Client: The target is a nucleotide-binding protein from a Thorarchaeota archaeon, possibly just one domain of it: MVPQIVILDTNILTVPAQFGIDIFEETERELETNIDFVILESVMRELERKFKNSSPAEKQKFRIALDLTNRCRIEKKMDSNNKSSVDEQILEFAKLSHGVIATNDKKLIEQAVSQGLPVLFLRGKKRLQLRGIIN

The starting nanobody is: QVKLEESGGGLVQAGGSLRLSCAASGRSFSLYVMGWFRQTPGKERELVAAISGFAVEIHYADSVKGRFTISRDNAKSTVYLQMNSLKPEDTAVYYCAAEDVVTDTYYWGPGTQVTVSS

Computed backbone of the complex, before any changes:
């Protein structure tokens, strides 16, 4: 069985610190299949920048998000060009890999939906919910 | 806990080059800010170069800019210092250092001697 790819953005990685939600457990519950959790290298760099630039009050949430990346596979292929935005890279990788995008960023959700890509997002500060069709 | 082991030090003539390597053991290498420090007898350790986990930030001491290059290979858990156009004043013990940004913990290697003769 090939696991379902789920692509995490920076925004969803901060959800556990903000809302006390286990995003890995919630993804497994919502999708009911084996998951390959993937983070693009560009997302790792964005998270590193946000951690560096964060206020003392915010540093802990980014520190927790960085620690969570240890549970994910870091994908390097999309980063070779480095001219597209992080969001554009996520959308393109989702198309190529038949992946589900996991994000709490309203703009990225809207872009994924407009392109017919499945997206997993935070609902009611308690649950992750799938929107769209996986295939 | 991470353990650091430097290699590549030695004796070289002025104008020459050396490449230092630092192998890290332990988990989560990509979350460490890696650095090279150097120390001469009777002086404090000084920062030579540092590189963040995914190379978002790279820093060099003014005395080595343009001559030294820090790099890392996260797949091999290794950081490198390419030292070109070496000068006698670069003679020092070079230490690899790691900062775990998750725990704010710092780790040091045992050091490797670099000696630049005129």
């Amino acid at each position: 069985m090939v696991p379902q790819i789920v692509i995490l953005d920076t925004n969803i990685l901060t959800v556990p610190a903000q809302f006390g939600i286990d995003i890995f457990e919630e993804t497994e519950r919502e999708l009911e299949t084996n998951i390959d959790f993937v983070i693009l290298e560009s997302v790792m760099r964005e998270l590193e920048r946000k951690f560096k630039n964060s206020s003392p009050a915010e540093k802990q949430k980014f520190r927790i998000a960085l620690d969570l990346t240890n549970r994910c596979r870091i994908e390097k292929k999309m980063d070779s060009n480095n001219k597209s935005s992080v969001d554009e890279q996520i959308l393109e990788f989702a198309k190529l890999s038949h992946g589900v995008i996991a994000t709490n960023d309203k703009k990225l959700i809207e872009q994924a939906v407009s392109q017919g890509l499945p997206v997993l997002f935070l609902r009611g500060k308690k649950r992750l919910q799938l929107r769209g069709i996986i295939n | 806990q991470v353990k650091l082991e430097e290699s590549g030090g030695g004796l070289v003539q002025a104008g020459g080059s050396l490449r230092l390597s630092c192998a890290a053991s332990g988990r989560s290498f990509s979350l460490y800010v890696m650095g090279w420090f150097r120390q001469t007898p009777g002086k404090e350790r000084e920062l030579v170069a540092a590189i963040s986990g995914f190379a978002v930030e790279i820093h060099y001491a003014d005395s080595v800019k343009g001559r030294f290059t820090i790099s890392r290979d996260n797949a091999k858990s290794t950081v490198y210092l390419q030292m070109n156009s070496l000068k006698p004043e670069d003679t020092a013990v070079y230490y690899c250092a790691a900062e775990d940004v998750v725990t704010d913990t710092y780790y040091w290697g045992p050091g490797t001697q670099v000696t630049v003769s005129s």

Numbering sequentially along each chain, where do they meet?

Consultant: The site is mostly helical. The nanobody's CDR2 lies against the target's E41, M44, R45, E48, K52 and I74, while CDR1 and CDR3 reach the target's F51, R63, L66, D67 and N70. All structures and outcomes here are computed, and none is confirmed by experiment.

Client: What does V101E do in CDR3?

Consultant: It is predicted to diminish binding. The binder's V101 rests against the target's F51 and makes a backbone hydrogen bond to target R63. The variant has no reliable pose, so I can only infer that a charge fits poorly beside that aromatic ring. The starting sequence remains the working design.

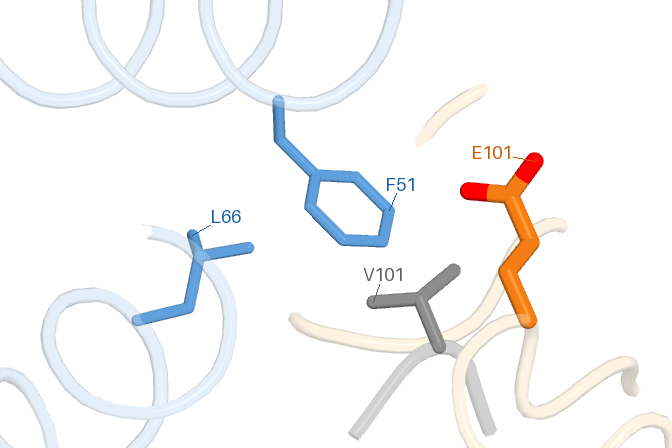
V101E is overlaid on the earlier pose near target F51 and L66, with the old side chain gray, the new one orange and target residues blue. Dashes in these pictures mark polar contacts in a single prediction; some don't hold up in repeat predictions, and the text doesn't count them.

Client: And V56D, in CDR2?

Consultant: Predicted binding is reduced, so V56 stays. Valine lies against the target's R45 and E48, whereas the aspartate design cannot be placed with confidence. An acid might seem a good partner for that arginine, but it probably sacrifices nonpolar contact and repels the glutamate.

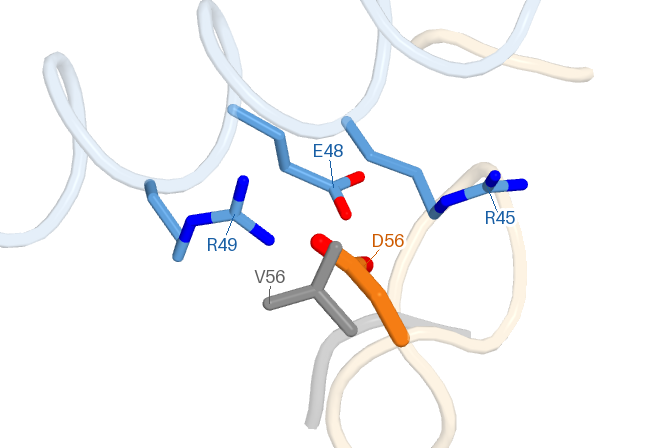
V56D is overlaid on the earlier pose beside target R45, E48 and R49.

Client: How about L31S+V101W, in CDR1 and CDR3?

Consultant: This design is expected to be a weaker binder and is set aside. The binder's L31 and V101 originally meet the target's L66 and F51, respectively, and the new contacts are uncertain. Serine may give up hydrophobic contact and tryptophan may be too bulky, but their effects cannot be separated.

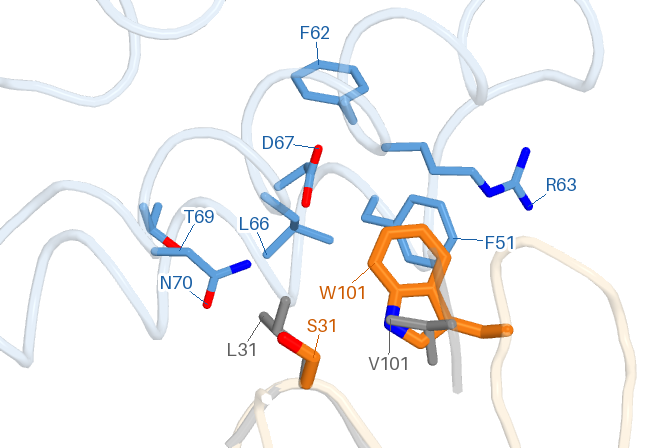
L31S+V101W is superimposed on the earlier pose among target residues including F51, R63 and L66.

Client: What happens with D100Y in CDR3?

Consultant: It is predicted to boost binding greatly. The binder's D100 has no consistent partner on the target, while Y100 hydrogen-bonds to the target's N70. The longer side chain plausibly supplies the reach, and removing an acid near target D67 may also help. The gain comes even though binder V101 loses its contact with target F51. D100Y enters the working design.

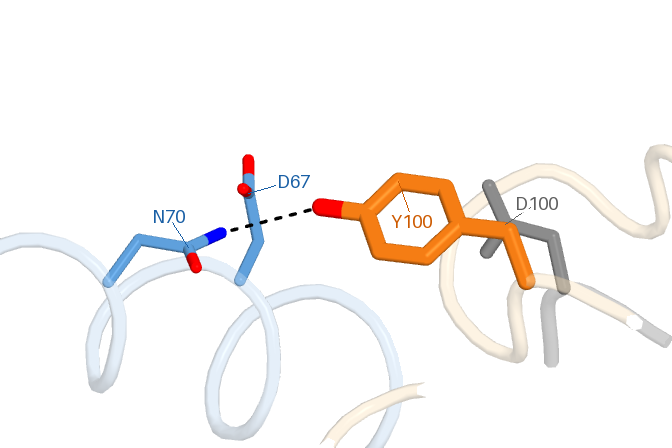
D100Y is shown with target D67 and N70.

Client: What if that position becomes leucine, Y100L?

Consultant: Predicted binding is sharply reduced. Leucine's side chain cannot reproduce the hydrogen bond to the target's N70, and no dependable pose emerges. Simply having an uncharged residue here appears insufficient, so Y100 is kept.

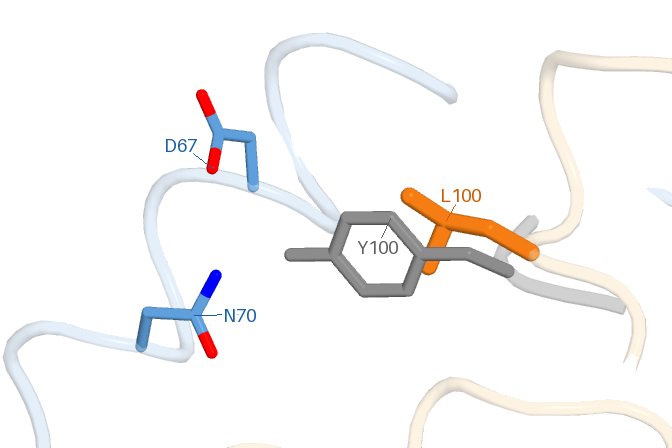
Y100L is overlaid on the earlier pose near target D67 and N70.

Client: How does G53A+F54S fare in CDR2?

Consultant: It is expected to be a much weaker binder, and neither mutation is kept. Both original residues make backbone hydrogen bonds to the target's E48, and the F54 ring nestles among target E41, M44, R45, E48 and I74. The variant's placement is unresolved. Serine would remove most of that packing, and alanine could strain a loop shaped around glycine, so either may be responsible.

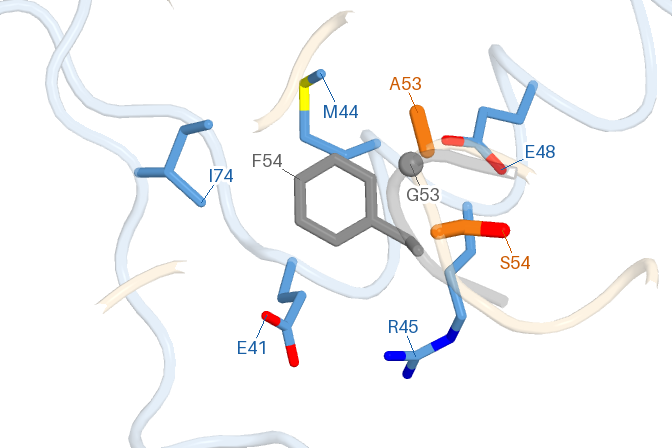
G53A+F54S is superimposed on the earlier pose with target E41, M44, R45, E48 and I74.

Client: And V56E+T103Q, across CDR2 and CDR3?

Consultant: The pair is predicted to diminish binding greatly and is dropped. In the working design, V56 sits against the target's R45, E48 and R49, while T103 only grazes target R63. The new contacts cannot be trusted. The loss echoes V56D, suggesting that an acid suits position 56 poorly, although T103Q may contribute.

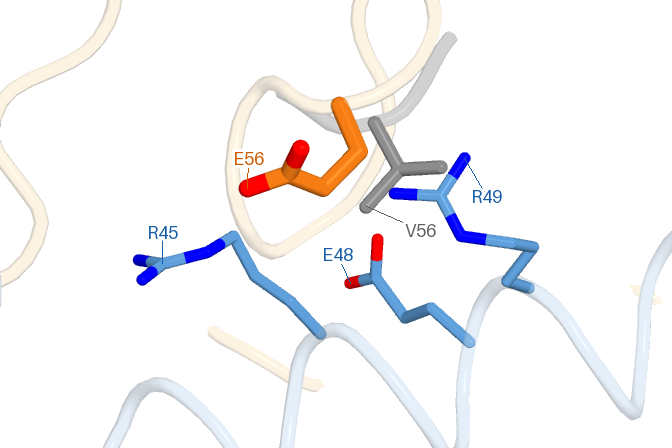
V56E is overlaid on the earlier pose beside target R45, E48 and R49.

Client: What about S28V+F54M, in CDR1 and CDR2?

Consultant: Predicted binding is greatly reduced, so the working design stands. Valine lacks the hydroxyl with which the binder's S28 hydrogen-bonds to target N70. Methionine is hydrophobic, but lacks the flat face that F54 offers to the patch around target M44 and R45. With two mutations and no settled pose, neither can be singled out.

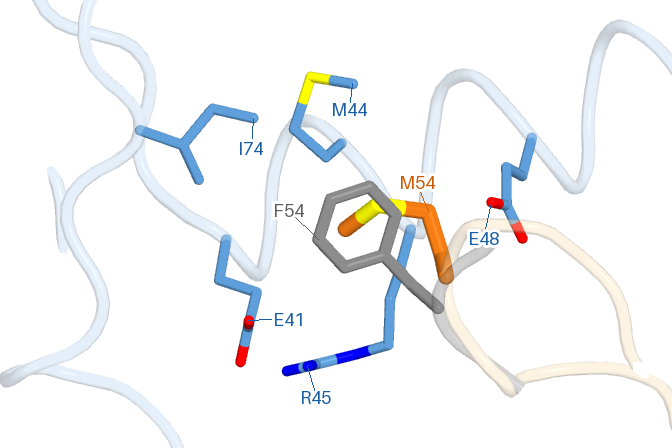
F54M is placed on the earlier pose among target E41, M44, R45, E48 and I74.

Client: What does L31K do on its own?

Consultant: It is expected to make a far weaker binder, and L31 stays. Leucine makes a hydrophobic contact with the target's L66, while the lysine design finds no convincing arrangement. This spot probably prefers a nonpolar side chain, which also fits the earlier design containing L31S.

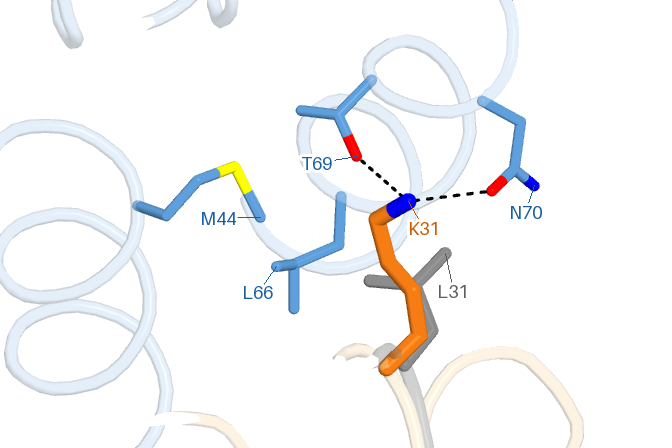
L31K is shown with target M44, L66, T69 and N70.

Client: And next door, S30N?

Consultant: Predicted binding is improved. The binder's S30 brushes the target's E48 and I74, and N30 touches target M44 and I74 just as lightly. Such marginal contacts do not explain the gain. S30N joins D100Y in the working design.

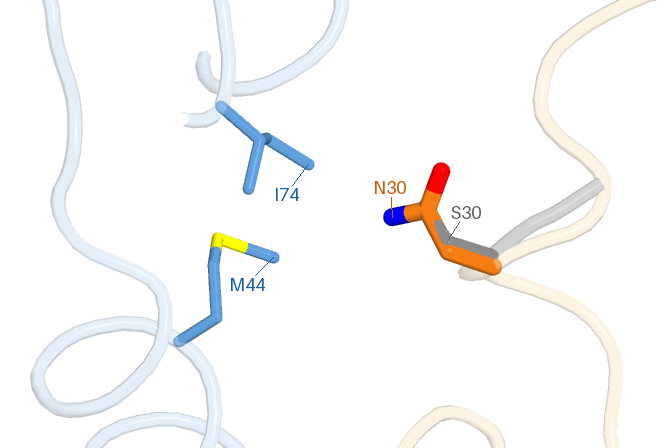
S30N appears beside target M44 and I74.

Client: What comes of F54I+A55L in CDR2?

Consultant: It is predicted to diminish binding steeply and is not carried forward. The binder's F54 now lies against the target's E41, M44, R45 and E48, and A55 only skims that E48. No reliable pose shows the replacements' contacts. Branched isoleucine may fit poorly where a ring lay, or leucine may crowd the loop.

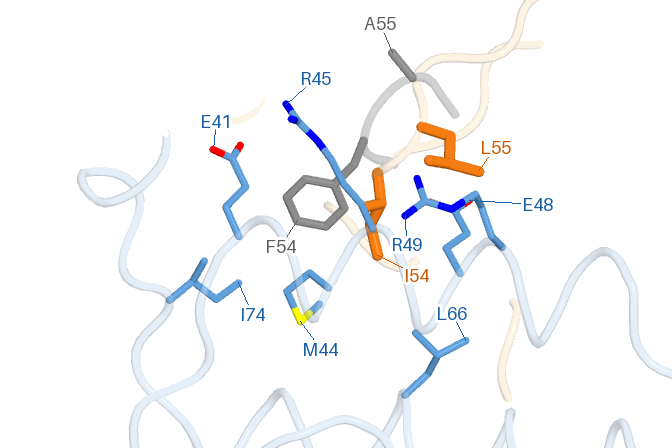
F54I+A55L is shown among target residues including E41, M44, R45 and E48.

Client: How about the single mutation F54L?

Consultant: This too is expected to be a much weaker binder, so F54 remains. The ring's contact with the patch around target M44 and R45 gives way to an uncertain pose. Because leucine is also nonpolar and nothing else changes, I infer that hydrophobicity alone is insufficient and that the ring's size or flatness matters.

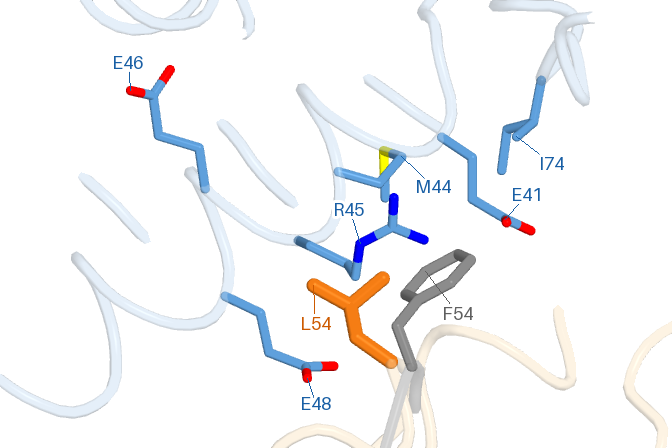
F54L is overlaid on the earlier pose near target residues including E41, M44, R45 and E48.

Client: And F54K?

Consultant: Predicted binding is severely reduced, and the mutation is dropped. Lysine could in principle pair with the target's E41 or E48, both of which F54 touches, but no trustworthy pose supports that. Long charged side chains also have nonpolar stems, and this patch seems to favor a ring lying across them.

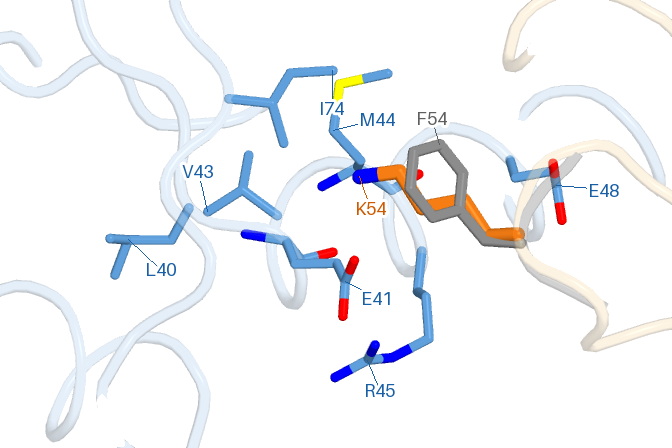
F54K is superimposed on the earlier pose with target residues including E41, M44, R45 and E48.

Client: What does T103N do in CDR3?

Consultant: It is predicted to diminish binding, so T103 is retained. Both threonine and asparagine make only glancing contact with the target's R63, which leaves the loss unexplained.

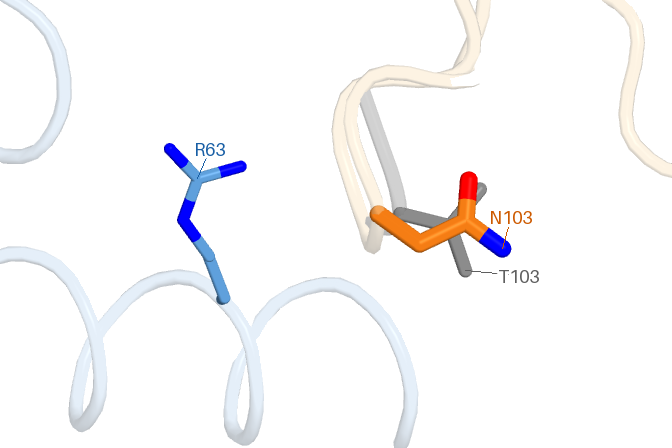
T103N is shown beside target R63.

Client: How does F54Y+E57Y turn out in CDR2?

Consultant: This design is expected to be a stronger binder. Y54 preserves the packing against the target's E41, M44, R45 and E48, along with the backbone hydrogen bond to E48, consistent with a preference for an aromatic ring. Y57 gives up the salt bridge that E57 makes to target K52 but still lies against that lysine, whose long side chain may suit a ring. Neither mutation can be credited alone, and both enter the working design.

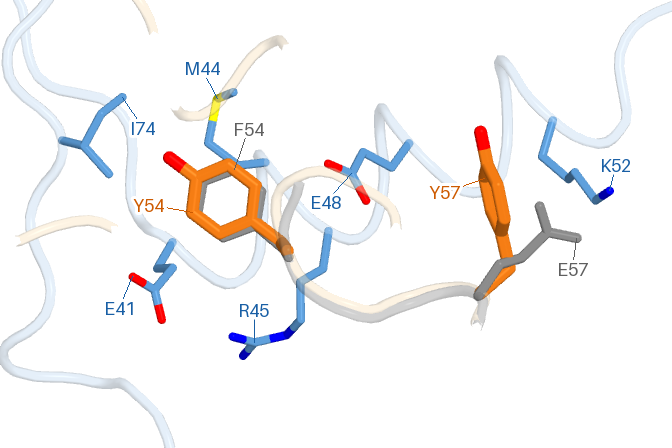
F54Y+E57Y is shown with target E41, M44, R45, E48, K52 and I74.

Client: What about V56H?

Consultant: Predicted binding is greatly reduced, and V56 stays. Valine contacts the target's R45, E48 and R49. Histidine keeps the latter two and adds a hydrogen bond to E48, but loses R45. Taken with the acidic replacements, this suggests that a compact nonpolar fit matters more here than an added polar interaction.

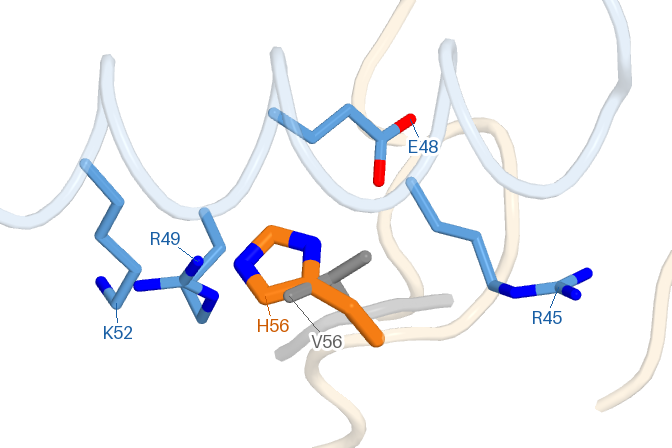
V56H appears with target R45, E48, R49 and K52.

Client: Which design comes out best overall?

Consultant: The one carrying S30N+F54Y+E57Y+D100Y, which has a confidently modelled interface and is expected to be a much stronger binder than the start: QVKLEESGGGLVQAGGSLRLSCAASGRSFNLYVMGWFRQTPGKERELVAAISGYAVYIHYADSVKGRFTISRDNAKSTVYLQMNSLKPEDTAVYYCAAEYVVTDTYYWGPGTQVTVSS

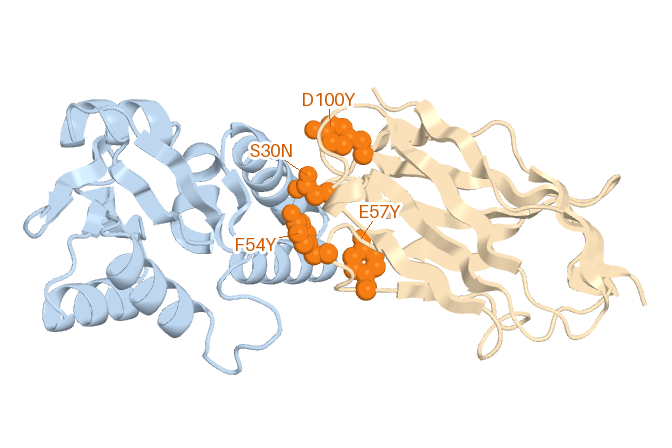
The whole final complex shows the target in pale blue and the binder in pale orange, with side chains that differ from the start as orange spheres.

Client: So what does this target want from a binder?

Consultant: In CDR2, the predictions favor an aromatic ring at position 54, lying across the target's E41, M44, R45 and E48, with a compact nonpolar valine at 56. The binder's S52 and the backbone at 53 and 54 hydrogen-bond to target E48. Tyrosine at 57 suits target K52, at least alongside Y54, so that salt bridge appears dispensable.

In the other loops, they favor a hydrophobic leucine at 31 against target L66, and a tyrosine at 100 that joins binder S28 in hydrogen-bonding to target N70. The binder's V101 backbone and acidic D104 hold target R63, while V102 rests on target L66 and D67. Asparagine is preferred to serine at 30, and threonine to asparagine at 103, for reasons the contacts do not reveal.

The predictions argue against nonaromatic residues at binder position 54, acids or histidine at 56, lysine at 31, leucine at 100 and glutamate at 101. Although the site is rich in charged residues, every design that introduces a charged side chain has reduced predicted binding, so well-fitted packing and well-placed hydrogen bonds look like the better guide.